The target is the head completion nuclease from Vellamovirus.

Target sequence: MYFCDMNTSIVEWGSEEVIIPYRCPTDGRVHRYYPDFYIKVVSKSGMVSKYLIEVKPKKQTQAPNEKPKRKTASWRREVLTYAKNRAKWSAAEDFCEDRQMKFLILTEEHLGV

Starting minibinder: DDEDKIEKLAAAIAYRAARYIMLKSGGKASFKDIKMYREGNIINFKLRNDDYYIYISVRIKKR

The two are predicted to dock like this:
């Protein structure tokens, strides 16, 4: 999907979607991660910095309780969700390193809400 | 209108993310000439200050 070609002040970067393959730990198969936010910062001297941003509640960035009183269905889902998120985020970090980009996970604390 | 609310939320998050990045980099965290345009499920923002142009794309999930 293109960014609008009629705005010449926009550096063309969105001609291709960012799609990051990762191995999903629940089924061992390759899945696709589509980051929600992409930010490009261009200095007046022409220096370019690129960021892929994941926005998540702080609770979802923290590992689940390792020793729950009971291993409920809810706790098991939390463990699987966290494992899936860690696999996606690790793949995103590798993707960004290969392309001289930065991957950031921002929570409500970072955004000041 | 649900689309207006989604766009306003995306703009708020995008602005705050840009602010965070600029502050972390030691740059100016105030912006002007804020423009927004949408292409399908992607909302684009352009922000600037005296030293930087900042381009933000937000992917919106459909239900």
């Amino acid at each position: 999907m293109y960014f609008c070609d009629m705005n010449t002040s926009i550096v063309e970067w969105g001609s291709e979607e960012v799609i990051i393959p990762y191995r999903c730990p629940t089924d061992g198969r390759v899945h696709r991660y589509y980051p929600d936010f992409y930010i490009k910062v261009v200095s007046k001297s022409g220096m370019v910095s690129k960021y892929l941003i994941e926005v998540k509640p702080k609770k979802q960035t923290q590992a689940p309780n390792e020793k729950p009183k009971r291993k409920t269905a809810s706790w098991r889902r939390e463990v699987l969700t966290y494992a899936k998120n860690r696999a996606k985020w690790s793949a995103a970090e590798d993707f960004c390193e290969d392309r001289q980009m930065k991957f950031l996970i921002l929570t409500e604390e970072h955004l000041g809400v | 209108d649900d689309e207006d609310k989604i766009e306003k939320l995306a703009a708020a998050i995008a602005y705050r993310a840009a602010r965070y990045i600029m502050l972390k980099s030691g740059g100016k965290a105030s912006f002007k000439d804020i423009k927004m345009y949408r292409e399908g499920n992607i909302i684009n923002f352009k922000l600037r200050n005296d030293d930087y142009y900042i381009y933000i794309s937000v992917r919106i999930k459909k239900r």

All structures and changes in binding described here are computed, not measured.

Round 1. In the binder, loop residue D50 hydrogen-bonds through its backbone to target K44. On strand 3, Y53 touches target K44, I54 touches V41 and S57 touches W13. Is predicted binding up, down or flat after D50W, Y53I, I54Y and S57I?

Result: Down sharply, so the starting design stays. The backbone hydrogen bonds survive, and I57 adds side-chain contact with target Y38, while I53 loses K44. These small shifts do not explain so large a drop.

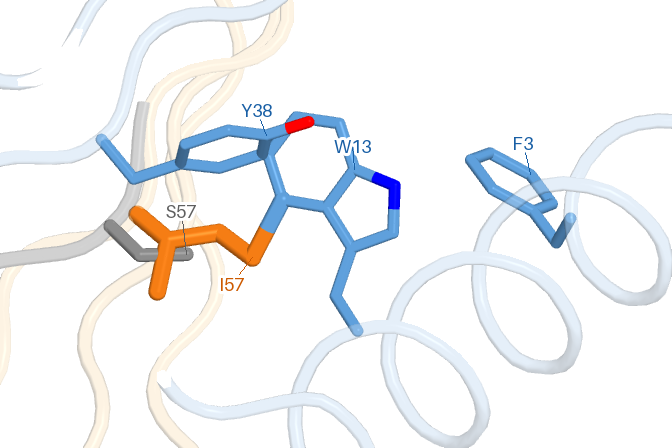
S57I near target F3, W13 and Y38, with the old side chain gray, the new one orange and target residues blue. Throughout, dashed lines are the polar contacts of just the one model drawn; some don't hold up in repeat predictions, and the text doesn't count them.

Round 2. On binder helix 1, A14 grazes target F37, and I21 rests against I39, Y51 and L104. I42 on strand 2 has no steady partner, and Y53 touches target K44. Are A14G, I21L, I42E and Y53W tolerated without loss of predicted affinity?

Result: No, predicted affinity falls, and the set is dropped. L21 loses target L104, W53 loses K44, and binder R16 loses its hydrogen bond to target G112. Leucine's different branching may fit the hydrophobic patch less well, but no change is isolated.

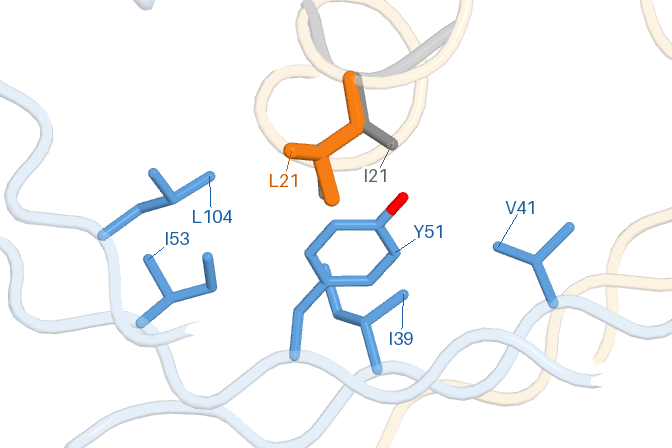
I21L among target I39, V41, Y51, I53 and L104.

Round 3. Binder I13 on helix 1 touches target F37, Y53 touches K44 and I56 on strand 3 touches I39, while E39 on strand 1 has no steady partner. True or false: I13W, E39D, Y53A and I56L would favor binding in the model.

Result: False; they strongly disfavor predicted binding and are dropped. W13 on the binder gains target V55 and L56 gains F37, while A53 loses K44. Extra contacts evidently do not guarantee a better fit.

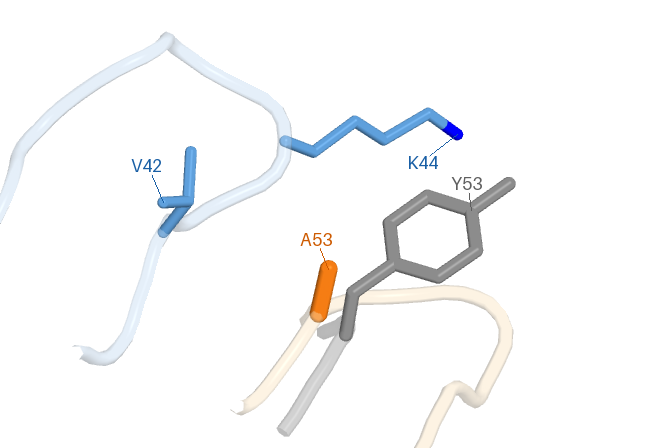
Y53A beside target V42 and K44.

Round 4. Binder S25 on helix 1 grazes target Y51, and V58 on strand 3 lies against F37. Is predicted binding up, down or flat after S25L and V58A?

Result: Up, and both are carried forward. L25 lightly touches target V41 and Y51, A58 keeps F37, and binder Y37 and K46 now reach target W13. Leucine may suit this hydrophobic edge, and alanine may let the strand settle closer, but their effects cannot be separated.

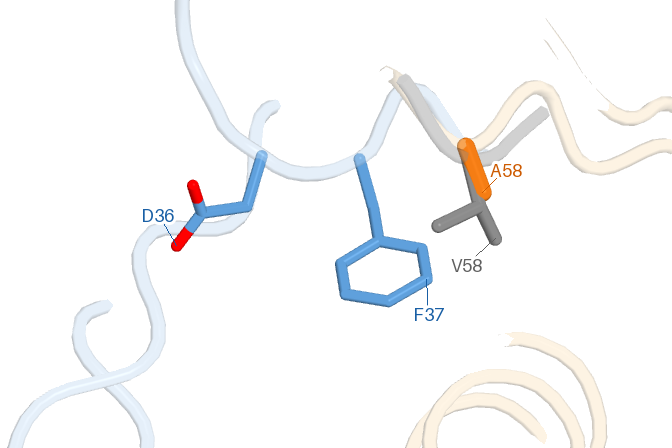
V58A beside target D36 and F37.

Round 5. Binder A14 and A58 both touch target F37. R16 on helix 1 touches target L111 and V113 and hydrogen-bonds to the backbone of L111 and G112. N44 on strand 2 touches target W13 and hydrogen-bonds to S15. Are A14F, R16Q, N44H and A58E tolerated without loss of predicted affinity?

Result: No, predicted affinity drops steeply, and the round 4 design stays. The binder shifts: F14 and H44 have no steady partners, Q16 moves to target L106, and binder I13 and Y20 lose their contacts. Added bulk and charge around target F37 may displace the helix.

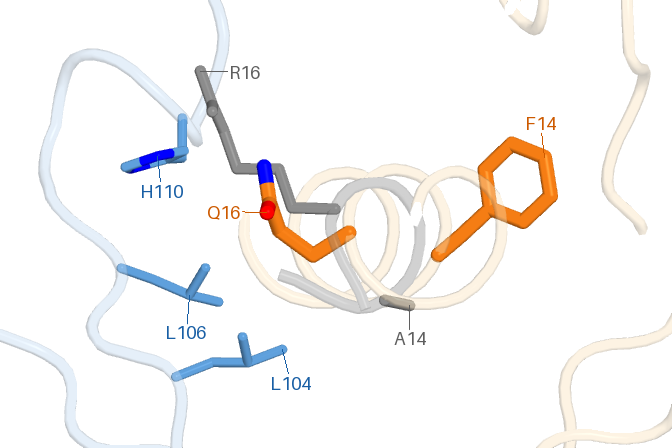
R16Q and A14F near target L104, L106 and H110, with the old binder laid onto the new pose.

Round 6. On binder helix 1, A10 grazes target F37 and A14 sits against it. True or false: relative to the best design so far, A10Q and A14E would favor predicted binding.

Result: False; they disfavor it and are dropped. Q10 has no steady partner, E14 still touches target F37, and binder R59 loses its backbone pairing with target D36. Longer polar side chains probably suit this aromatic surface poorly.

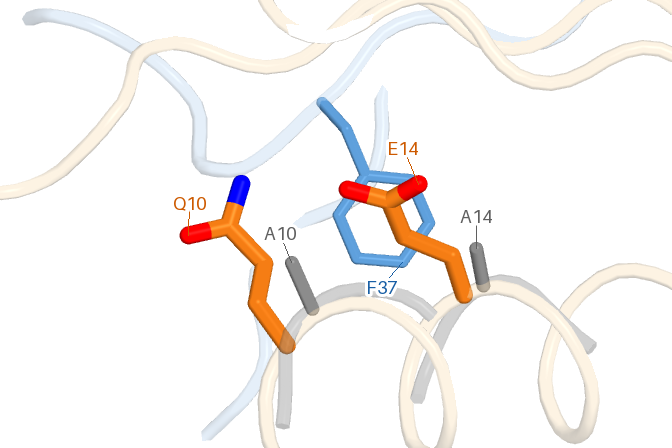
A14E and A10Q beside target F37.

Round 7. Binder Y37 on strand 1 touches target W13, and I42 touches S15. Is predicted binding up, down or flat after Y37E and I42V?

Result: Flat, so neither is kept. E37 has no steady partner and V42 only brushes target S15, suggesting that the original contacts contribute little.

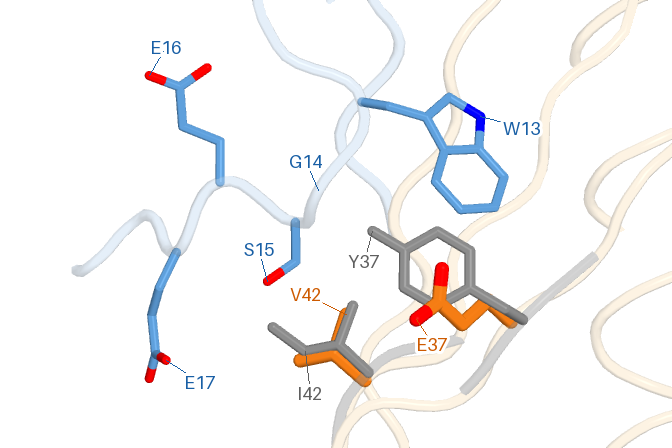
Y37E and I42V near target W13, S15 and E17.

Round 8. Binder M22 on helix 1 touches target V41, and E39 now hydrogen-bonds to S15. Are M22I and E39K tolerated without loss of predicted affinity?

Result: Yes, predicted affinity is about unchanged, and the best design so far stands. I22 preserves the hydrophobic contact with target V41. K39 gives up the hydrogen bond and grazes target E12, apparently at little cost.

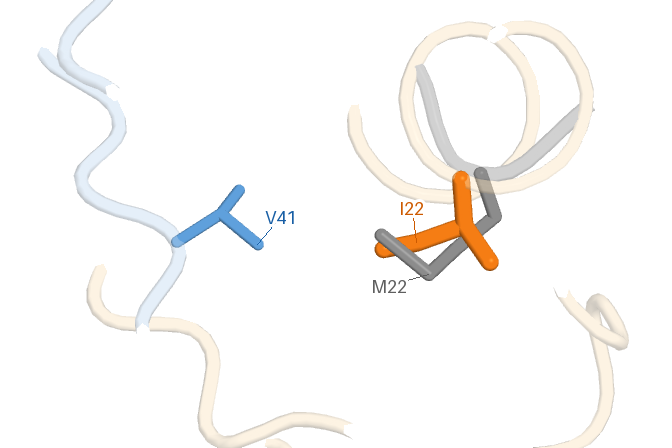
M22I beside target V41.

Round 9. Binder E39 hydrogen-bonds to target S15, and I54 lies against V41. True or false: E39A and I54L would favor predicted binding.

Result: False; it is essentially unaffected, and neither is kept. A39 has no steady partner. L54 holds target V41, though binder M22 loses it. A similarly sized aliphatic residue seems adequate at 54.

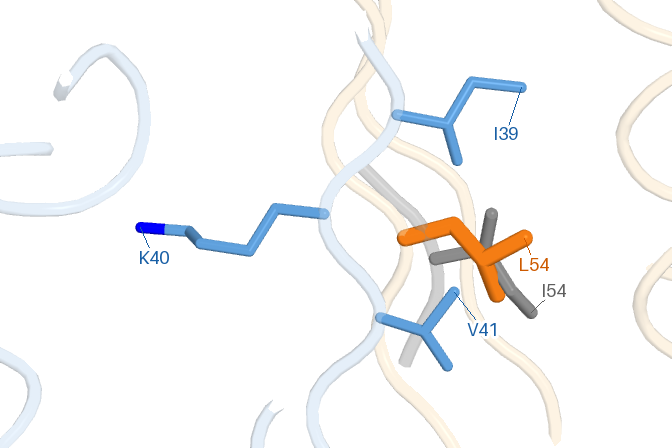
I54L near target I39, K40 and V41.

Round 10. Binder I21 rests against target I39 and Y51, and I54 against V41. Is predicted binding up, down or flat after I21L and I54R?

Result: Down sharply, and the pair is dropped. The model cannot place the binder reliably, so new contacts are unknown. Arginine's charge on a hydrophobic patch is a plausible cause, although I21L also features in the round 2 decline.

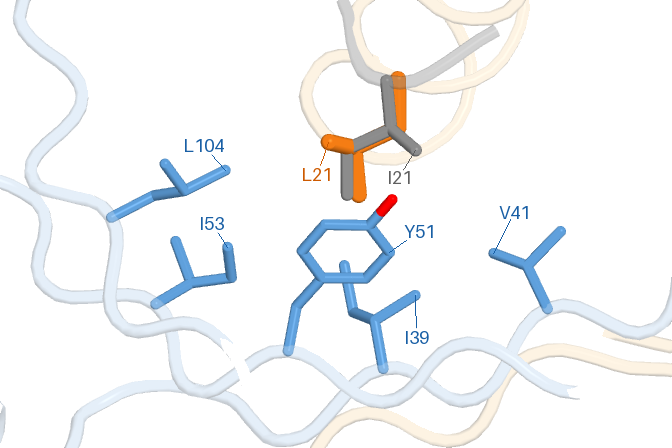
I21L near target I39, V41, Y51, I53 and L104.

Round 11. Binder L9 on helix 1 has no steady partner, and E39 hydrogen-bonds to target S15. Are L9R and E39K tolerated without loss of predicted affinity?

Result: Yes, with predicted affinity about level; neither is kept. Neither new side chain holds on to the target, and the S15 hydrogen bond again looks dispensable.

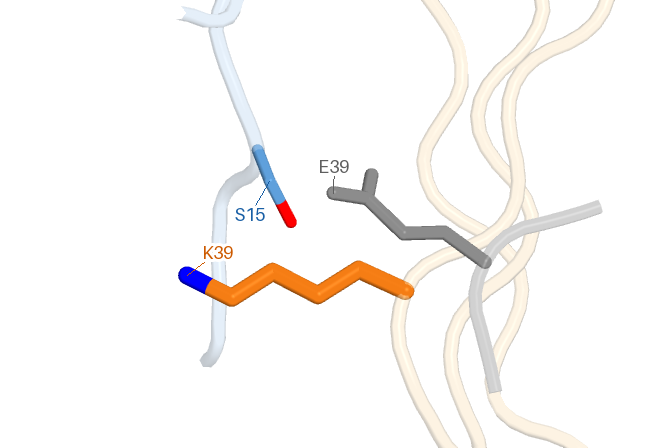
E39K near target S15.

Round 12. Binder I21 touches target I39 and Y51, Y37 touches W13, I54 touches V41 and A58 touches F37. True or false: I21R, Y37L, I54F and A58E would favor predicted binding.

Result: False; they strongly disfavor it and are dropped. No dependable binding arrangement emerges. Charges at 21 and 58 would face hydrophobic target residues, and F54 may be too bulky, but the cause remains uncertain.

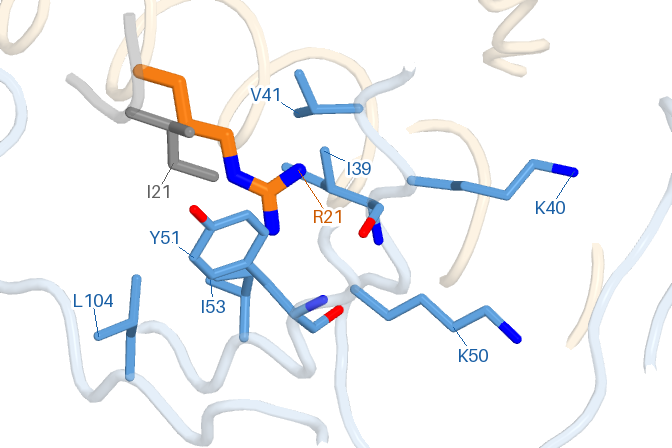
I21R near target I39, V41, Y51 and L104, with the variant laid onto the earlier design's pose.

Round 13. Binder A14 touches target F37, and I42 touches S15. Is predicted binding up, down or flat after A14G and I42V?

Result: Flat, so neither is kept. G14 skims target F37 and I39, and V42 has no steady partner. Position 14 seems to accept either small residue, so A14G alone is unlikely to explain round 2.

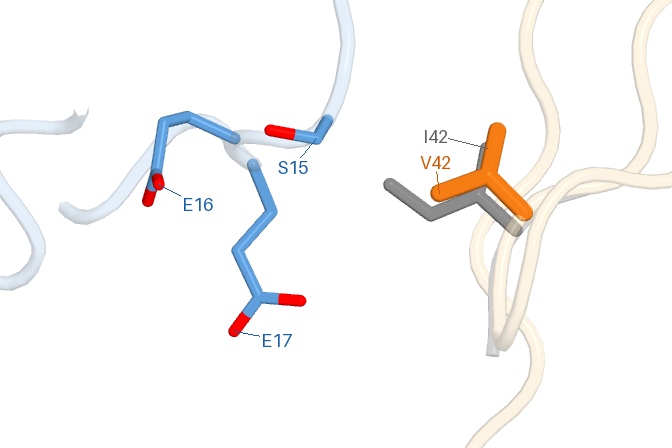
I42V near target S15, E16 and E17.

Round 14. Binder I13 touches target F37, while Y53 touches K44 and pairs its backbone with V42. Are I13E and Y53F tolerated without loss of predicted affinity?

Result: Yes, predicted affinity holds about steady; neither is kept. E13 touches target F37 and V55, and F53 keeps the pairing but loses K44. Losing that contact therefore probably does not explain rounds 1 to 3. Binder R16 also sheds its hydrogen bonds to the target without a net penalty.

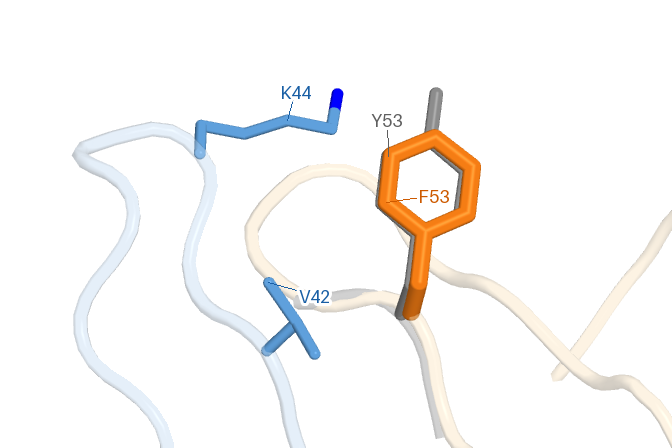
Y53F beside target V42 and K44.

Round 15. Binder R16 hydrogen-bonds to target L111 and G112, and K46 on strand 2 touches W13. R59 on strand 3 forms a salt bridge with target E17, touches Y34 and pairs with D36, which binder loop residue K61 grazes. True or false: R16L, K46I, R59Q and K61R would favor predicted binding.

Result: True, and all are carried forward. L16 keeps hydrophobic contact with target L111, while I46 has no steady partner. Q59 retains the D36 pairing, touches E17 and V18, and hydrogen-bonds to the backbone of V18 and P35. R61 lies against target Y34 and bonds to its backbone. These bonds may outweigh the lost salt bridge, though no single change can be credited.

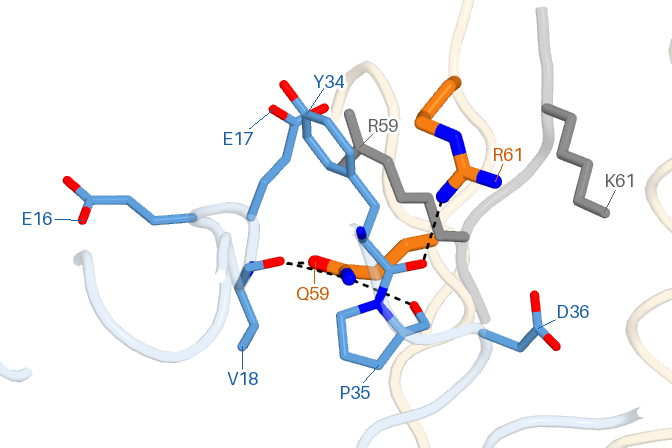
R59Q and K61R near target E17, V18, Y34, P35 and D36.

Round 16. Binder L16 touches target L111, and Q59 bonds to the backbone of V18, P35 and D36. Is predicted binding up, down or flat after L16I and Q59E?

Result: Down sharply, and the pair is dropped. I16 still touches target L111, but E59 loses the hydrogen bonds and only brushes W13 and D36. Glutamate lacks glutamine's side-chain hydrogen-bond donor and may be repelled by target E17 and D36, making it the likelier cause.

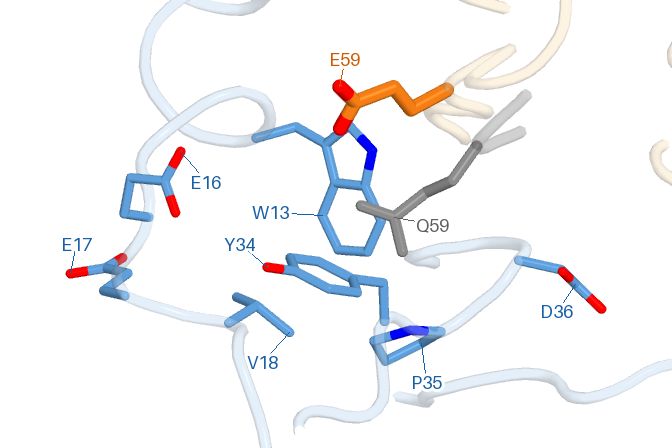
Q59E near target W13, E17, V18, P35 and D36.

The best design overall comes from round 15. It carries R16L, S25L, K46I, V58A, R59Q and K61R, and is predicted to bind far better than the start, with a confidently modelled interface.

Final sequence: DDEDKIEKLAAAIAYLAARYIMLKLGGKASFKDIKMYREGNIINFILRNDDYYIYISAQIRKR

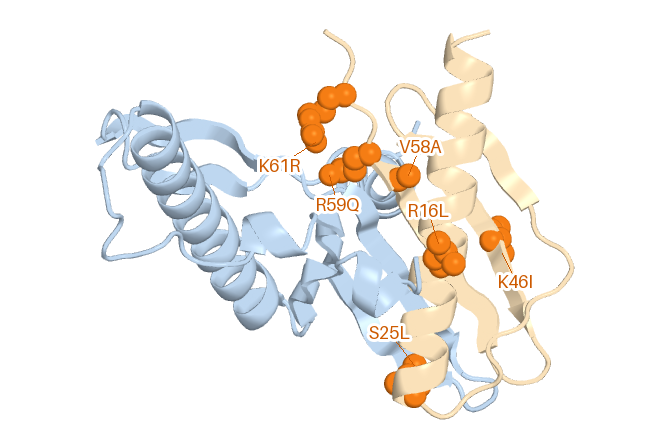
The final complex, with the target pale blue, the binder pale orange and side chains that differ from the start as orange spheres.

The predictions favor a binder that pairs strand 3 with the target's backbone at D36, Y38, K40 and V42 and covers the neighboring hydrophobic surface. That means isoleucine at binder 21 against target I39 and Y51, medium-sized aliphatic residues at 54 and 56 against V41 and I39, and small residues at 14 and 58 against F37. The best design also sets L16 and Y20 against target L111, L106 and H110, and has hydrogen-bond donors, Q59 and R61, facing the backbone of target V18, P35 and Y34. Binder positions 9, 37 and 39 appear permissive.

The predictions argue against charge at binder 14, 21, 54 and 58, large aromatics at 14 and 54, and an acid at 59. Each of these cautions comes from changes made in combination, so each remains an inference.